# Mutating a minibinder against a rhodanese-related sulfurtransferase

The target is a rhodanese-related sulfurtransferase from Anaerobacillus arseniciselenatis.

Target sequence: MLHKKISWIQSWHHIQQKEKQNGGVFLETTDSLIWKVKISIQNTEVENKPFNSIKLNRNKNNWVQCSVGYDEEVSCLCFFGVGGPENLEEIIDIFISWVDRNEMSS

Starting binder sequence: NLSIKEQIKIVQKMQKPFYAKVWAIINALYDLHNALKEELEEEEDEEEREEIEEAIEEVKEIYEEVKAYSNAMRDVFDDILDALRALQ

Here is the predicted structure of the unmutated complex.
């Protein structure tokens, strides 16, 4: 269920932040029926983890774009997800799957 | 010439293009690693398989070096900003 996935991200982020300060976890919606997710990843286990940007466009209500990069507003590396009104859980699933993915090397 | 605040802003603005390049390199190494893994799965000749395995290990070594460089530069950016903020 989505609320358990969000709680998992909150707990994961909290555990990762114990050693260093980072931006945070941000979820918002806009007037254009867009979900935006921003999760700070600097000084976390995924800080240098490969993430090929995702851009999927299925229809006006069902699309997703995900990437990683430096965010000047919070001054740290972040995961970014943007999607249509149907795509919040998909963005969350993309992030969680990325965190759980085996790395190329140790 | 430049105030401390202006110097801080310059350093902050350098980070975005730097990390964009680092992430492009990391993703390229990941793509290459995966392509080599696919070649290995299809290759039956022992000598060719050994060459592919060696290339995979070289990519992993380069990836570890890029990670170390990225972490070192993050520390450099943090140290410079800390020093500038202490002068304010």
């Amino acid at each position: 269920m989505l609320h358990k996935k969000i709680s998992w991200i909150q707990s994961w982020h909290h555990i990762q932040q114990k050693e260093k300060q980072n931006g945070g976890v941000f979820l918002e919606t806009t007037d254009s029926l867009i979900w935006k997710v921003k999760i700070s990843i600097q000084n976390t286990e995924v800080e240098n983890k490969p993430f090929n940007s995702i851009k999927l466009n299925r229809n006006k209500n069902n699309w997703v774009q995900c990437s990683v990069g430096y965010d000047e507003e919070v001054s740290c590396l972040c995961f970014f997800g943007v999607g249509g009104p149907e795509n919040l859980e998909e963005i969350i699933d993309i992030f969680i799957s990325w965190v759980d993915r085996n790395e190329m090397s140790s | 010439n430049l105030s401390i605040k202006e110097q801080i802003k310059i350093v902050q603005k350098m980070q975005k293009p730097f990390y964009a390049k680092v992430w492009a390199i990391i993703n390229a190494l990941y793509d290459l690693h995966n392509a080599l893994k696919e070649e290995l799965e299809e290759e039956e000749d022992e000598e060719e398989r050994e060459e592919i395995e060696e290339a995979i290990e070289e990519v992993k070594e380069i990836y570890e070096e890029v990670k170390a460089y990225s972490n070192a530069m993050r520390d450099v950016f943090d140290d410079i900003l800390d020093a500038l903020r202490a002068l304010q």

All structures and binding effects described here are computed predictions, not measurements.

## p.His33Phe

Between p.His33Phe and the starting design, our first baseline, the predicted binding advantage goes to the mutant. In the binder's helix 1, both rings rest against target Met104, but nonpolar phenylalanine probably suits methionine better. Elsewhere, binder Gln12 gains contacts and Lys16 a salt bridge, while Trp23, Asn27 and Arg74 shed some packing. The mutant becomes the baseline.

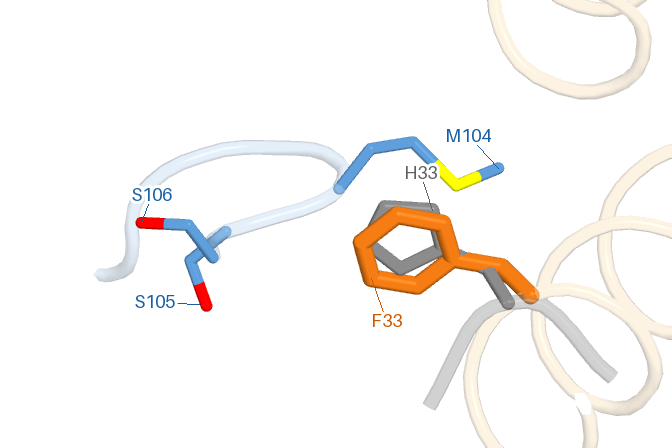
The p.His33Phe site, with the old side chain gray, the new one orange, and target Met104, Ser105 and Ser106 blue. Each close-up shows one of several predicted models, with close polar atoms joined by dashes; a bond that most other predictions lack is treated as absent in the text.

## p.Tyr30Trp

If p.Tyr30Trp is introduced, the baseline is predicted to be outperformed. Either helix 1 residue contacts target Pro50, Arg101 and Met104, so the larger indole may simply cover this patch more fully. The recent gains at binder Gln12 and Lys16 disappear, while Asn27 and Arg74 recover their packing. Trp30 is carried forward.

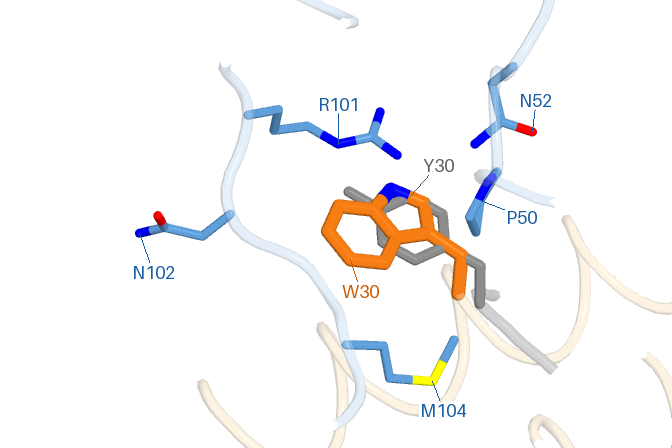
The p.Tyr30Trp site beside target Pro50, Arg101 and Met104.

## p.Lys16Leu

Against the baseline, p.Lys16Leu is computed to bind far worse. In helix 1, lysine lies against target Tyr70 and Glu72, whereas leucine reaches only Tyr70. A long, positive side chain probably suits the acidic neighbor better. Lys16 stays.

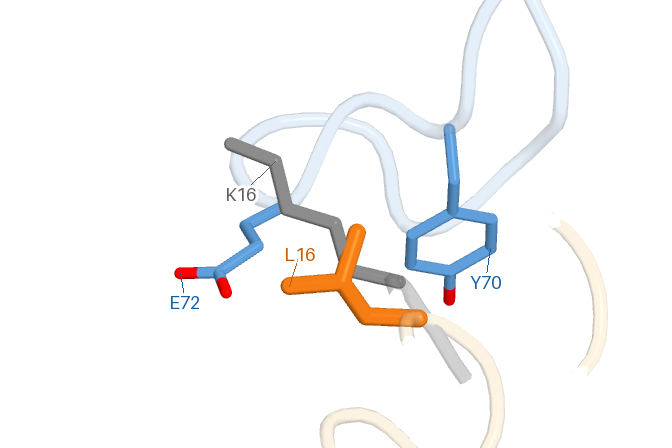
The p.Lys16Leu site beside target Tyr70 and Glu72.

## p.Arg74Asn

With p.Arg74Asn applied, predicted binding is greatly reduced. From helix 2, arginine touches target Gln42, hydrogen-bonds to Asn43 and forms a salt bridge with Glu47. Short, neutral asparagine presumably cannot replace this network, although the mutant cannot be placed reliably on the target. Arg74 stays.

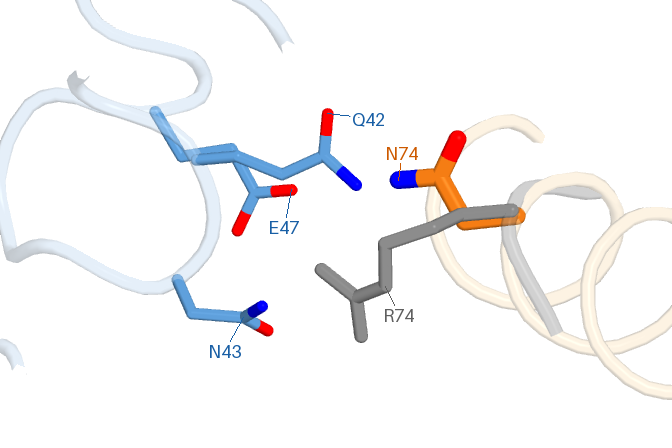
The p.Arg74Asn mutant laid onto the baseline pose, with target Gln42, Asn43 and Glu47.

## p.Gln12Ser

The p.Gln12Ser mutant is predicted to differ little from the baseline in binding. Neither side chain keeps a lasting target contact from this helix 1 position, so shortening it seems to cost little. Gln12 is retained.

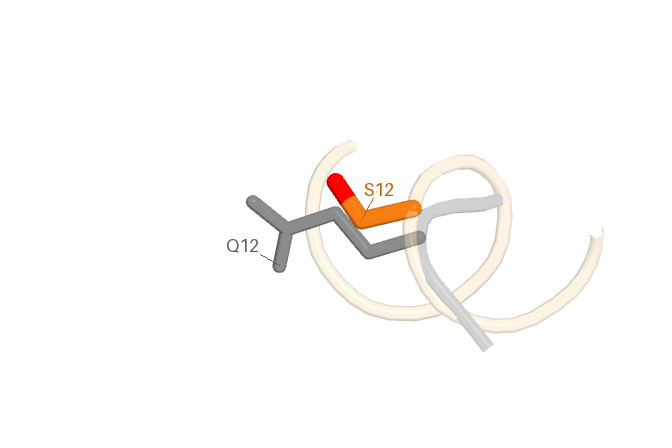
The p.Gln12Ser site, with no target residue near enough to draw.

## p.Trp30Phe

With p.Trp30Phe, the binder is expected to hold the target far less firmly. Phenylalanine keeps target Pro50 and Met104 but trades Arg101 for Glu103. Binder Asp31 also loses its hydrogen bond to target Asn52. Contacts gained elsewhere apparently cannot offset the smaller ring, and Trp30 stays.

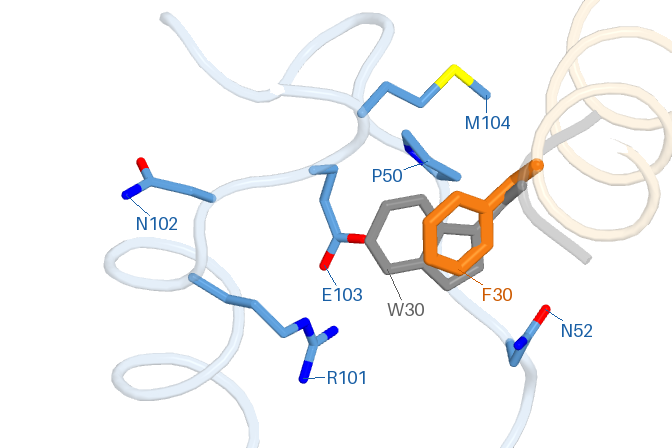
The p.Trp30Phe site beside target Pro50, Arg101, Glu103 and Met104.

## p.Gln12Glu

Comparing p.Gln12Glu with the baseline gives a near tie in predicted binding. Glutamine has no stable partner, and glutamate only grazes target Tyr70, so the added charge seems to find little use. The baseline is unchanged.

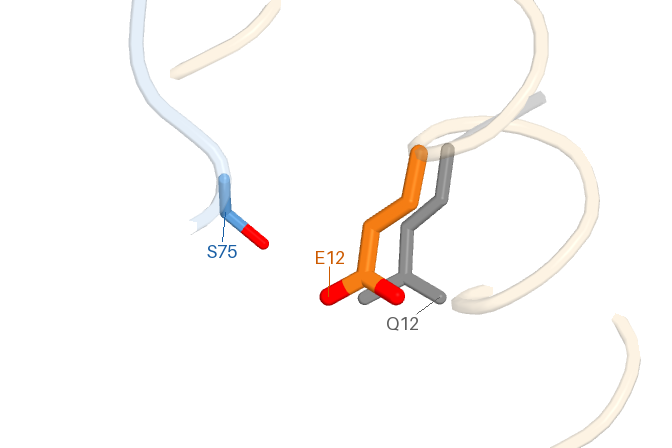
The p.Gln12Glu site beside target Ser75.

## p.Gln12Lys and p.Arg74Ala

If p.Gln12Lys and p.Arg74Ala are made together, the baseline remains by far the better predicted binder. The mutant's placement is too uncertain to assign contacts. Losing arginine's bonds to target Asn43 and Glu47 is the likelier cause, given the tolerance at binder position 12, but neither mutation is tested alone. Both are dropped.

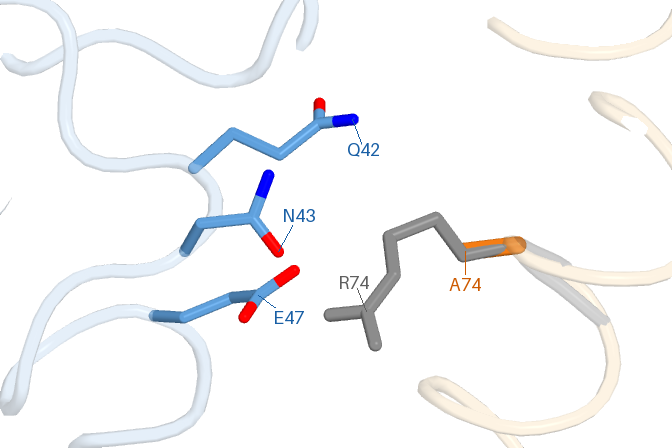
The p.Arg74Ala site laid onto the baseline pose, with target Gln42, Asn43 and Glu47.

## p.Gln12His

Relative to the baseline, p.Gln12His is computed to be roughly equivalent. Unlike glutamine, histidine hydrogen-bonds to target Tyr70 and leans on Ser75. The contacts do not explain the tie, a reminder that added interactions need not bring a net gain. Gln12 stays.

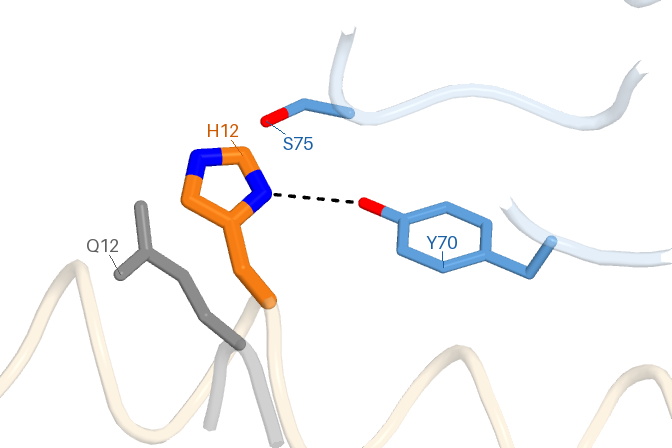
The p.Gln12His site beside target Tyr70 and Ser75.

## p.Tyr63Phe and p.Arg74Pro

With p.Tyr63Phe and p.Arg74Pro applied, predicted binding falls sharply. In helix 2, Tyr63 hydrogen-bonds to the backbone of target Asn48 and contacts Pro50 and Met104. Phenylalanine lacks the hydroxyl, while proline removes arginine's charge and may distort the helix. No dependable bound arrangement emerges, and the effects cannot be separated. Neither mutation is kept.

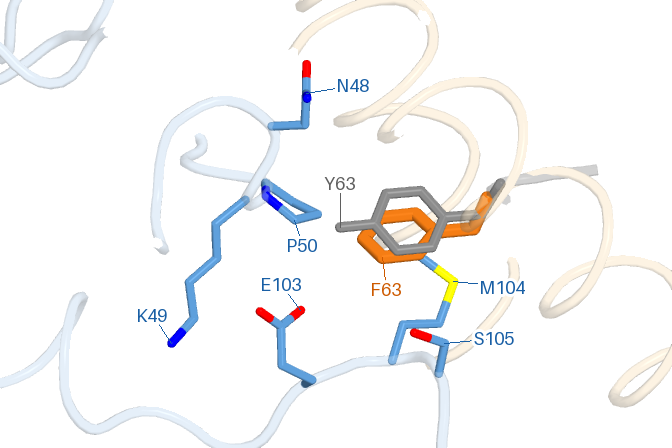
The p.Tyr63Phe site laid onto the baseline pose, with target Asn48, Pro50 and Met104.

## p.Trp23Gln and p.Asp78Glu

The mutant combining p.Trp23Gln and p.Asp78Glu is a stronger predicted binder than the baseline. In helix 1, Trp23 touches target Asn48 through Phe51, Val68 and Trp98; glutamine keeps only Val68. In helix 2, Glu78 brushes target Gln42 and Asn43, where aspartate has no regular contact, and binder Arg74 gains packing against Asn43. These contacts do not clearly explain the gain, and neither mutation can be credited alone. Both enter the baseline.

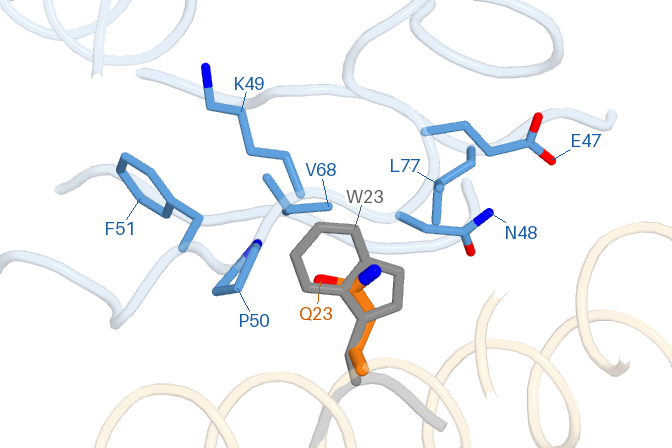
The p.Trp23Gln site beside target Glu47 through Phe51, Val68 and Leu77.

## p.Trp30Val

With p.Trp30Val, the modelled binder holds the target much less firmly. Valine touches target Pro50 and Met104 but misses Arg101, and binder Asn27 and Asp31 lose their hydrogen bonds to target Phe51 and Asn52. Valine is probably too small for this patch, and Trp30 stays.

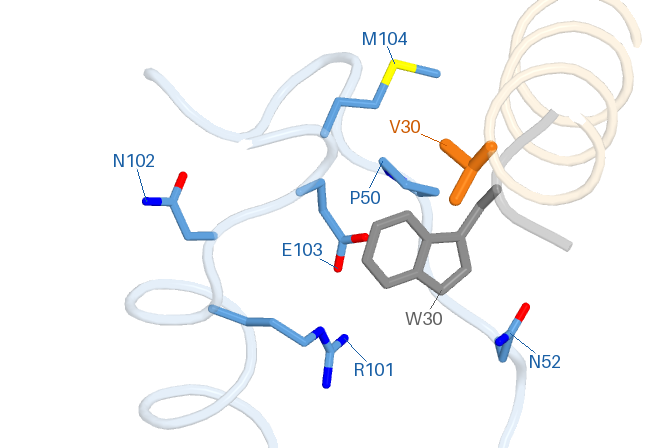
The p.Trp30Val site beside target Pro50, Asn52, Arg101 and Met104.

## p.Phe33Tyr

Between p.Phe33Tyr and the baseline, predicted binding is about even. Both rings meet target Met104, and the added hydroxyl finds no target partner, suggesting that the ring does the work. Phe33 is retained.

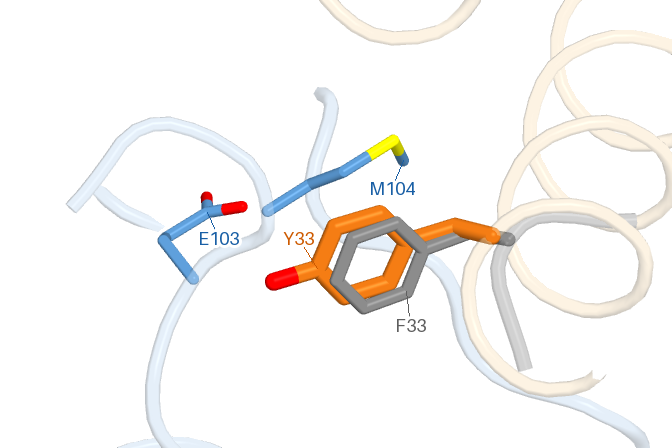
The p.Phe33Tyr site beside target Glu103 and Met104.

## p.Gln23His

If p.Gln23His is introduced, the baseline is expected to be roughly matched. Histidine gives up target Val68 for contact with Leu77 and a hydrogen bond to the Glu47 backbone. The exchange may balance out, and Gln23 stays.

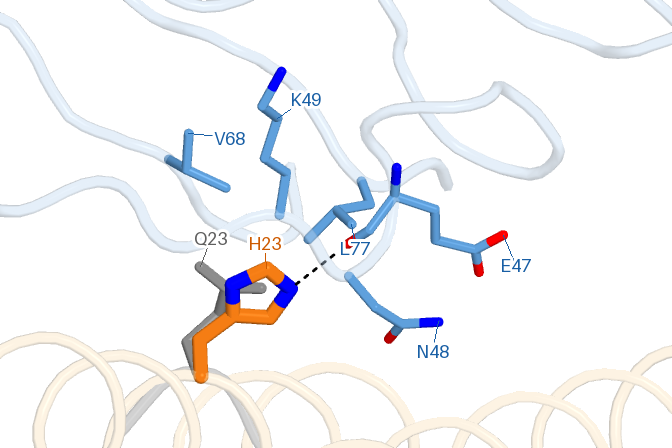
The p.Gln23His site beside target Glu47, Val68 and Leu77.

## p.Asp31Asn

Against the baseline, p.Asp31Asn is computed to bind about equally. Both helix 1 residues hydrogen-bond to target Asn52, which suggests that the bond matters more than the charge. Asp31 is retained.

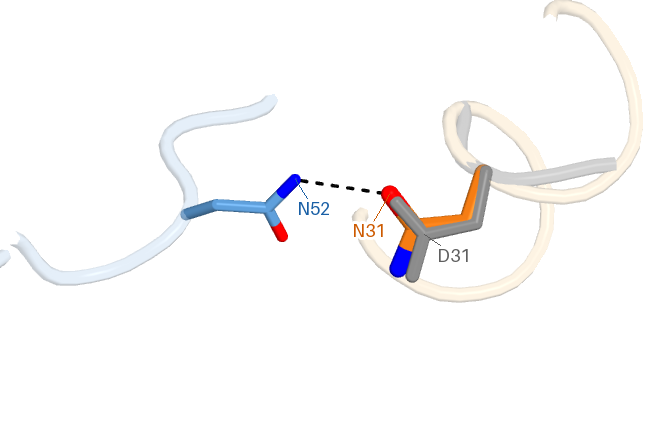
The p.Asp31Asn site beside target Asn52.

## p.Trp30Phe in the Gln23 and Glu78 background

With p.Trp30Phe applied to the current baseline, predicted binding is reduced, though less severely than before. Phenylalanine again keeps target Pro50 and Met104 but loses Arg101, consistent with insufficient reach. Binder Glu64 also loses its hydrogen bond to target Ser105. Trp30 stays.

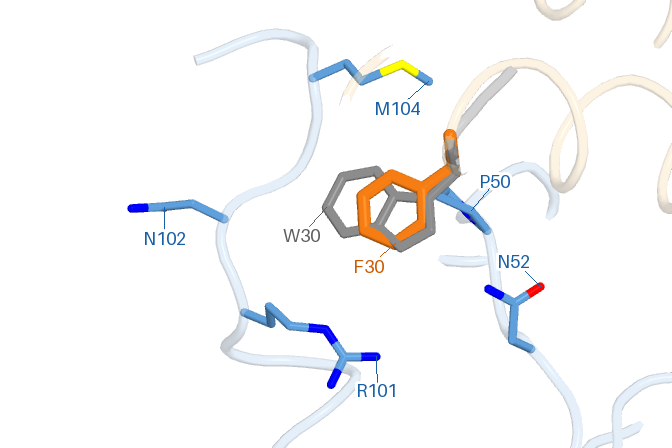
The p.Trp30Phe site beside target Pro50, Arg101 and Met104.

## p.Arg74Glu

The p.Arg74Glu mutant is predicted to be a far weaker binder than the baseline. Arginine's salt bridge with target Glu47 would give way to like charges side by side. Repulsion is plausible, though the bound geometry is uncertain and neutral asparagine also fares badly. Arg74 stays.

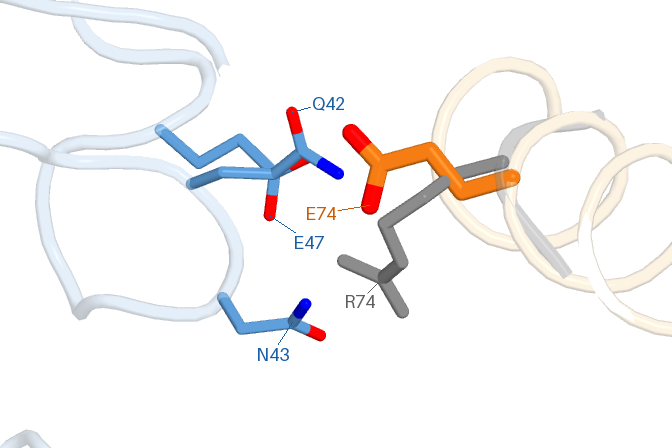
The p.Arg74Glu mutant laid onto the baseline pose, with target Gln42, Asn43 and Glu47.

## p.Trp30Tyr and p.Lys67Val

With p.Trp30Tyr and p.Lys67Val, the binder is expected to hold the target less firmly. Tyrosine retains target Pro50, Arg101 and Met104. In helix 2, valine still touches target Asn48 but forfeits lysine's salt bridge with Glu103, and binder Glu64 loses its bond to target Ser105. The earlier comparison of tyrosine and tryptophan implicates position 30, but valine's share is unknown. Neither mutation is kept.

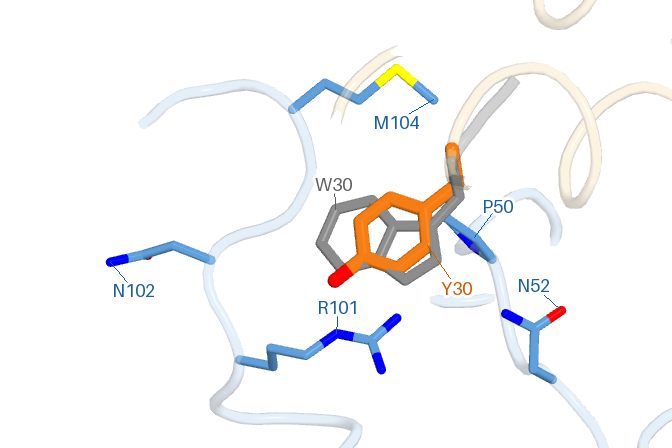
The p.Trp30Tyr site beside target Pro50, Arg101 and Met104.

## The resulting design and the target's preferences

The best design carries p.Trp23Gln, p.Tyr30Trp, p.His33Phe and p.Asp78Glu. It is predicted to bind far better than the starting design, with a confidently modelled interface.

Final binder sequence: NLSIKEQIKIVQKMQKPFYAKVQAIINALWDLFNALKEELEEEEDEEEREEIEEAIEEVKEIYEEVKAYSNAMRDVFEDILDALRALQ

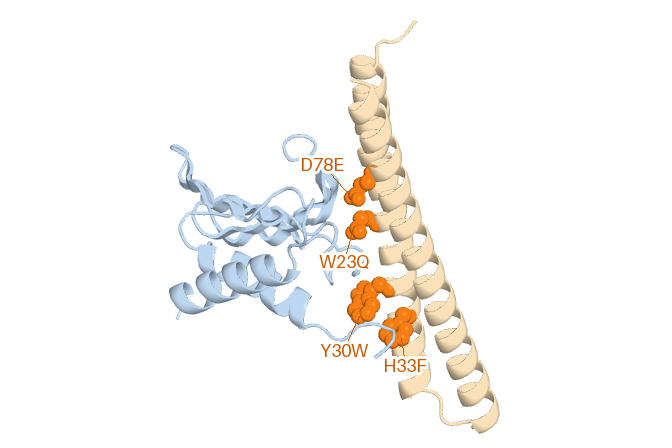
The final complex, with the target pale blue, the binder pale orange and the mutated side chains as orange spheres.

The predictions favor large aromatic groups on helix 1: tryptophan at binder position 30, spanning target Pro50, Arg101 and Met104, and phenylalanine or tyrosine at 33, against Met104. They also favor long, positive side chains near the target's acidic residues, with binder Arg74 facing Glu47 and binder Lys16 facing Glu72.

Binder Tyr63, Ser70 and Asn71 hydrogen-bond to target Asn48, and binder Gln15 and Tyr19 contact target Tyr70, though none is tested individually. Binder position 31 accepts aspartate or asparagine, 23 accepts glutamine or histidine alongside Glu78, and 12 tolerates varied polar residues. The predictions argue against shrinking Trp30, replacing Lys16 with leucine, or giving up the reach and positive charge of Arg74.